Q: What surface does the binder cover on this target, an Imm-5-like domain-containing protein from Candidatus Scalindua sp.? Here are the sequences.

Target: MKKQIKKLKKLDPCVEAIEWLKDQDNRQQAWNDCGRGDWMLWLLGKQSGPPEGKKRKLLVLACCECAKLSLKYVKKGEKKPLIAIETAEKWVNGEATINEVRTAYAYAYASAASAAYASAAYAGVLKECADIVIKHYPEAPKL

Starting minibinder: MRRRRRRRRPSLIFLFIRMLEKILDSAGDYEEESPGDESYRRTQRELDRILEAWPDFDDEEFAEEIEEVARKMLKAAQ

A: It covers a largely helical, hydrophobic surface rich in alanine and tyrosine. The binder's first helix makes most of the contacts, while its second and third helices meet the target from around R102 to A113. All structures and outcomes here come from computational prediction and assessment of the interface, not from measurement.

Q: How does the binder mutation I66Y fare against the starting design, our baseline?

A: It ranks far lower. In the binder's third helix, I66 rests against target Y109 and A113. Tyrosine keeps these contacts and reaches target A110, but binder F14 loses touch with A113. The ring probably crowds a spot the two binder helices share.

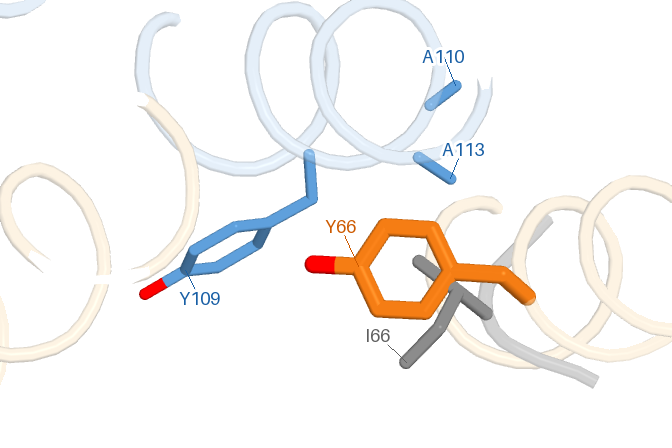
Binder I66Y beside target Y109, A110 and A113, with the old side chain gray, the new one orange and target residues blue. Dashes in these pictures mark polar contacts in a single prediction; the text goes by what most predictions agree on, which may be fewer bonds.

Q: What about A63V?

A: This mutant ranks higher and becomes the baseline. The alanine, also in the third helix, touches only target A113, whereas valine reaches S114 as well. A little more hydrophobic bulk seems to fill available space.

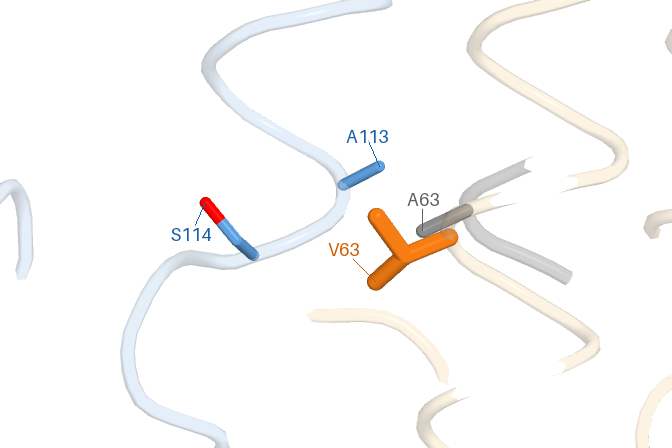
Binder A63V with target A113 and S114.

Q: And I66V on that baseline?

A: The ranking holds about level, so I66 stays. Valine meets target Y109 and A113 just as isoleucine does. The site apparently accepts a smaller branched side chain more readily than a large ring.

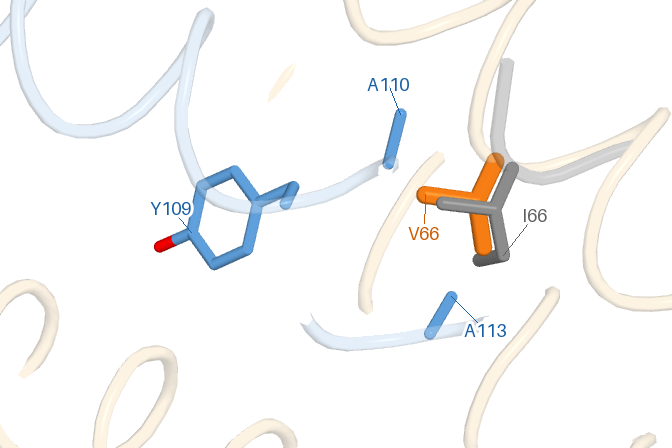
Binder I66V with target Y109, A110 and A113.

Q: What does L20F do?

A: It ranks far lower. From the first helix, L20 fits among target V60, C63, C64, I85, A88 and Y105. With phenylalanine, the binder cannot be placed reliably, so the new contacts are unknown. The pocket is plausibly too tight for a rigid ring.

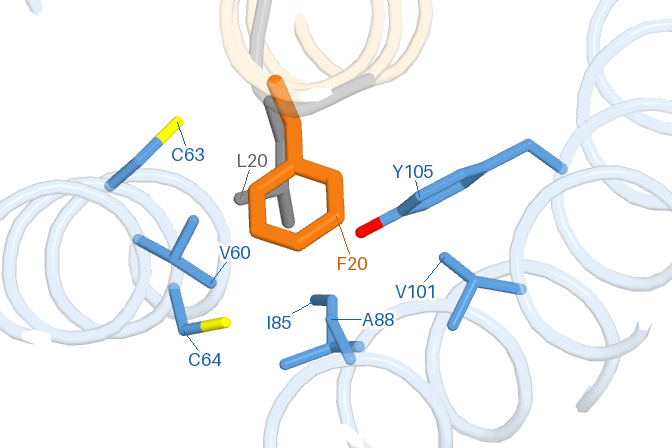
Binder L20F with target V60, C63, C64, I85, A88, V101 and Y105.

Q: How about Y30M/D37E?

A: The pair ranks about the same and is not kept. In this comparison, the binder's loop residue Y30 touches target I98, while methionine finds no lasting partner. In the second helix, glutamate preserves D37's salt bridge to target R102. That suggests some latitude at both positions.

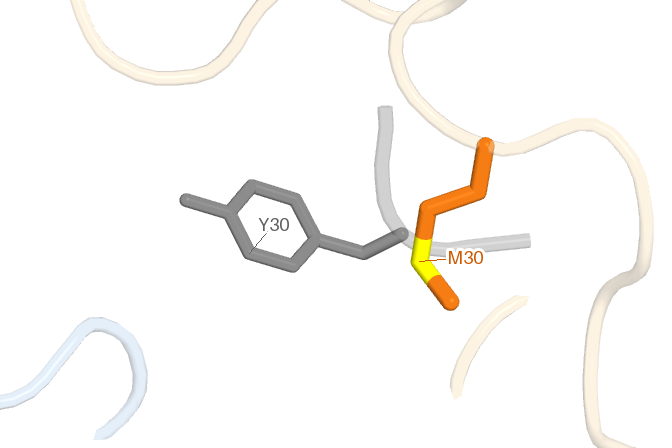
Binder Y30M, with the old binder laid onto the new pose and no target residue near enough to draw.

Q: Where does F14H land?

A: Far lower than the baseline. F14, in the first helix, lies against target Y109, A112 and A113. Histidine retains these neighbors and hydrogen-bonds to Y109's backbone, but binder S11 loses its hold on target A112 and A115. A smaller, polar ring may be a poor cover for this hydrophobic patch.

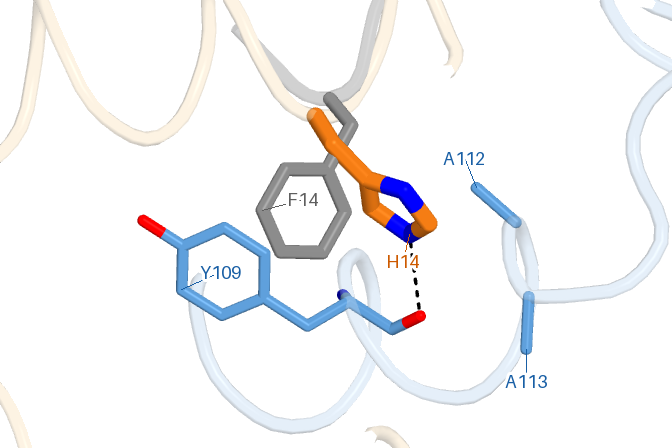
Binder F14H with target Y109, A112 and A113.

Q: What happens with E21G?

A: The mutant ranks far lower. E21 lies along target Y105 and Y109 and hydrogen-bonds to the latter. Glycine only grazes them, and binder L24 loses its backbone hydrogen bond to target R56. Besides removing those interactions, glycine may loosen the first helix.

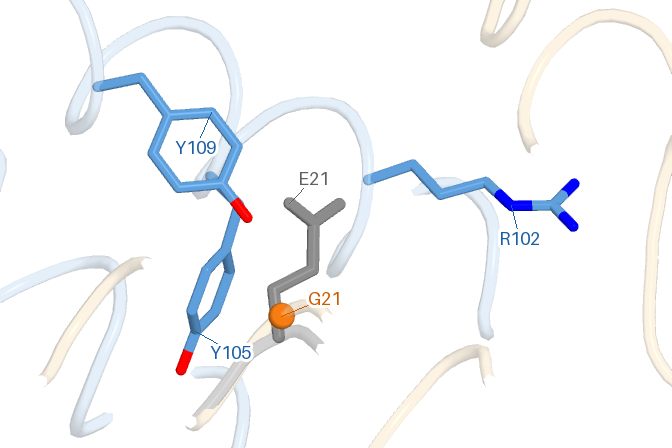
Binder E21G with target R102, Y105 and Y109.

Q: And L12I/F14W?

A: Together they rank far lower. Near the start of the first helix, isoleucine keeps leucine's contacts with target Y122 and V125, trading L126 for S70 and Y73. Tryptophan covers the same residues as F14 and hydrogen-bonds to target A112's backbone. Meanwhile, binder S11 and R18 lose hydrogen bonds to target A112 and Y109, respectively. The larger ring may displace its neighbors, but either mutation could be responsible.

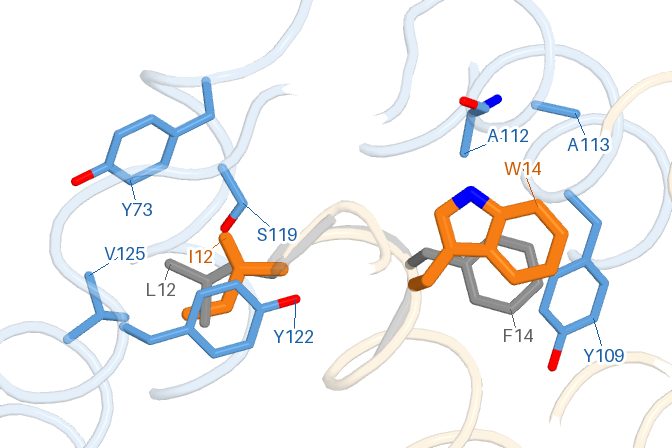
Binder L12I/F14W with target Y73, Y109, A112, A113, S119, Y122 and V125.

Q: What comes of F16L/G36Q?

A: It ranks higher, and both mutations join A63V in the baseline. In the first helix, F16 touches target L41, C66, A67, L126 and C129, of which leucine keeps only A67 and C129. In the second, glutamine brushes target N99, where glycine has no regular partner. Binder L12 gains target A121, and binder I17 exchanges target I85 for A108. Leucine might let its helix settle more comfortably, or glutamine might stabilize its own, but their contributions cannot be separated.

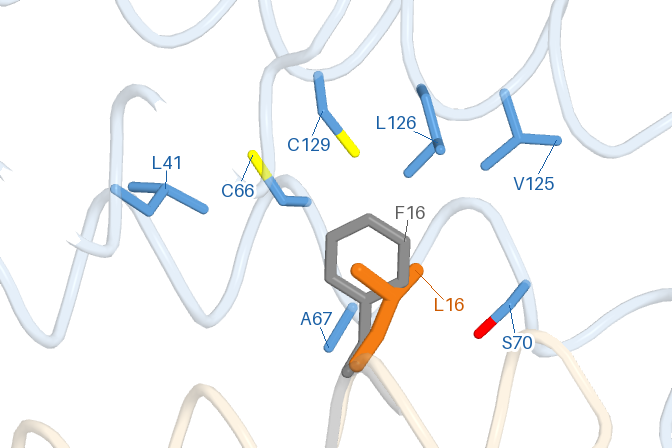
Binder F16L with target L41, C66, A67, S70, V125, L126 and C129.

Q: How does R2S/Y40F compare?

A: It ranks lower. Position 2, in the binder's opening loop, stays clear of the target with either residue. In the second helix, phenylalanine leans on target R102 as Y40 does, but lacks the hydroxyl. Binder I17 switches from target A108 back to I85. These contacts offer no clear explanation.

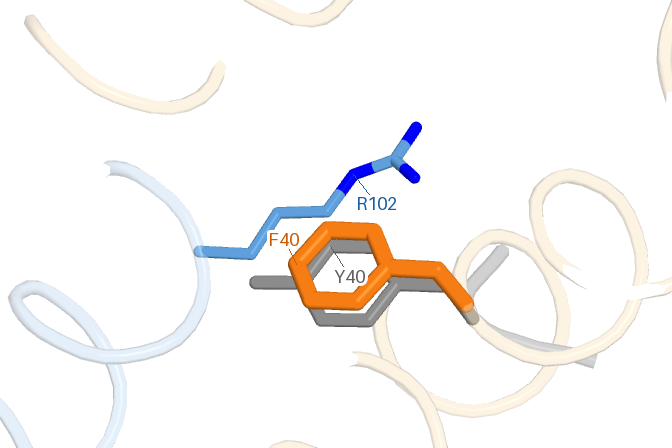
Binder Y40F with target R102.

Q: What about I13P/Y40F?

A: This one roughly ties with the baseline, which stays. Proline keeps I13's contacts with target S70 and V74, gives up P81 and adds Y73, A112 and A115. Its place in the first turn of the helix, where proline is often tolerated, may explain the fit. Binder F40 still meets target R102, and binder D29 gains a salt bridge to target R56.

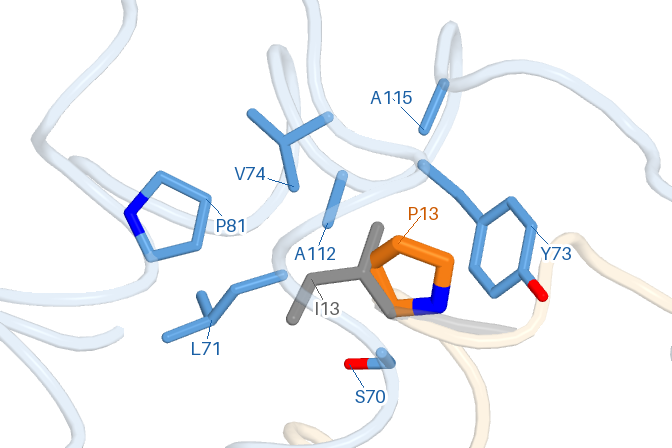
Binder I13P with target S70, L71, Y73, V74, P81, A112 and A115.

Q: And Y40F alone?

A: Alone, it ranks lower. The ring remains against target R102, though binder I17 loses target Y105 and A108 while gaining I85, and binder L20 loses target V60. The hydroxyl seems useful, perhaps because it suits a charged neighborhood, but no hydrogen bond from it is evident. This also suggests that I13P offsets a cost in the previous mutant.

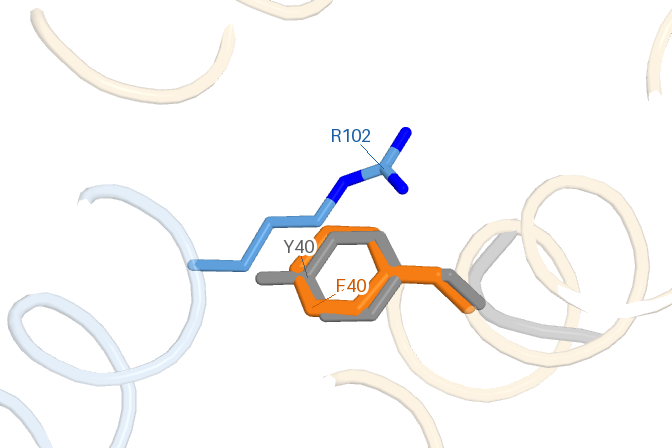
Binder Y40F with target R102.

Q: What is the outcome for F14Y?

A: It ranks lower. Tyrosine still lies on target Y109 and A112, and hydrogen-bonds to the backbone there and at A113. Yet binder S11 again loses target A112 and A115. Histidine, tryptophan and tyrosine all bring a polar group and form new hydrogen bonds, but none of those mutants matches phenylalanine, whose size and nonpolar ring appear to suit this patch.

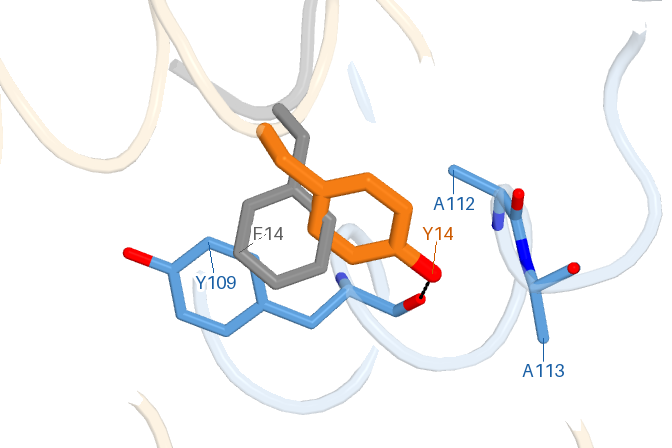
Binder F14Y with target Y109, A112 and A113.

Q: How does P10Q/L16Y do?

A: Lower than the baseline. In the loop before the first helix, P10 makes a backbone hydrogen bond to target Y122, whereas glutamine only skims Y117 and Y122. Tyrosine at 16 recovers the broader contacts of the original phenylalanine, while binder L12 loses target A121. A looser loop or a polar ring in a hydrophobic site could be the cause; touching more residues need not mean fitting better.

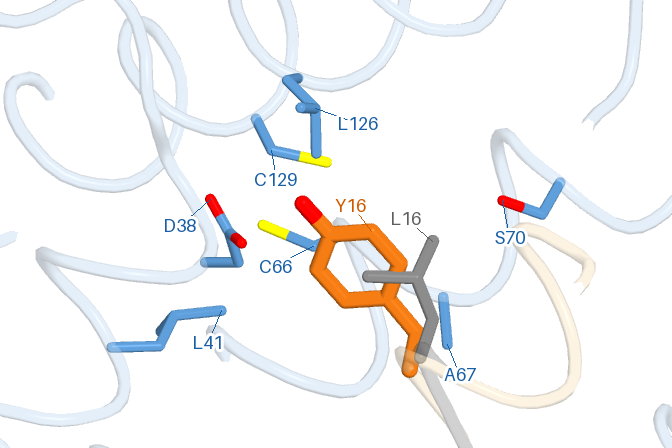
Binder L16Y with target D38, L41, C66, A67, S70, L126 and C129.

Q: What about I23Q/Y40D?

A: It ranks far lower. I23, in the first helix, sits against target L41 and L59, and Y40 against target R102. The mutant has no dependable predicted placement, so its contacts cannot be read. Losing a hydrophobic side chain at 23, an aromatic ring at 40, or both could explain it.

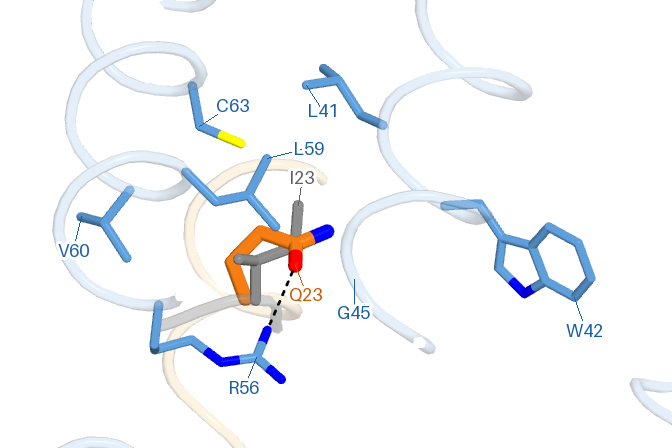
Binder I23Q with target L41, W42, G45, R56, L59, V60 and C63.

Q: And S11P?

A: The ranking is essentially unchanged, so serine stays. In the loop just before the first helix, proline keeps the contact with target A115 but lacks serine's hydrogen bond to A112's backbone. Binder R9 gains a backbone hydrogen bond to target Y117, which may compensate. Losing the serine's bond is therefore probably not the whole explanation for the results at position 14.

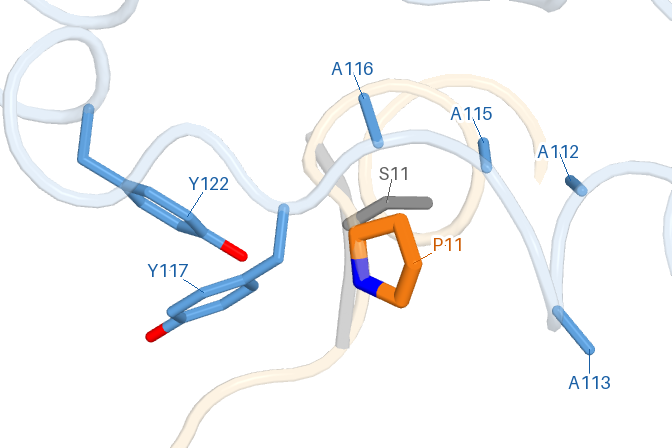
Binder S11P with target A112, A113, A115, A116, Y117 and Y122.

Q: Which design is best overall?

A: The one carrying F16L/G36Q/A63V. It ranks higher than the start and has a confidently predicted interface, though whether it really binds is unknown.

Final design: MRRRRRRRRPSLIFLLIRMLEKILDSAGDYEEESPQDESYRRTQRELDRILEAWPDFDDEEFVEEIEEVARKMLKAAQ

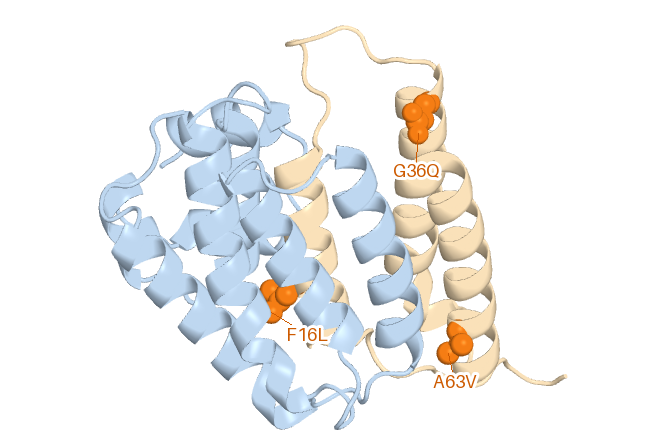
The final complex, with the target pale blue, the binder pale orange and side chains that differ from the start as orange spheres.

Q: What does this target want from a binder?

A: The predictions favor a first helix with closely fitted hydrophobic side chains: phenylalanine at 14 against target Y109, A112 and A113, and leucine at 20 in the pocket around target C63, I85 and A88. Binder L12, I17, I23 and L24 extend that face, though none is varied alone. Leucine at 16 is favored in combination with glutamine at 36.

On the polar side, they favor keeping binder E21 against target Y105 and Y109, and tyrosine at 40 beside target R102, which pairs with either aspartate or glutamate at binder position 37. In the third helix, modest branched side chains suit the patch around target A113: valine at 63, and isoleucine or valine at 66.

They argue against large rings at 20 and 66, polar rings at 14, glycine at 21, and changing 23 and 40 to polar residues together. Throughout, a matching shape appears to count for more than extra contacts or hydrogen bonds.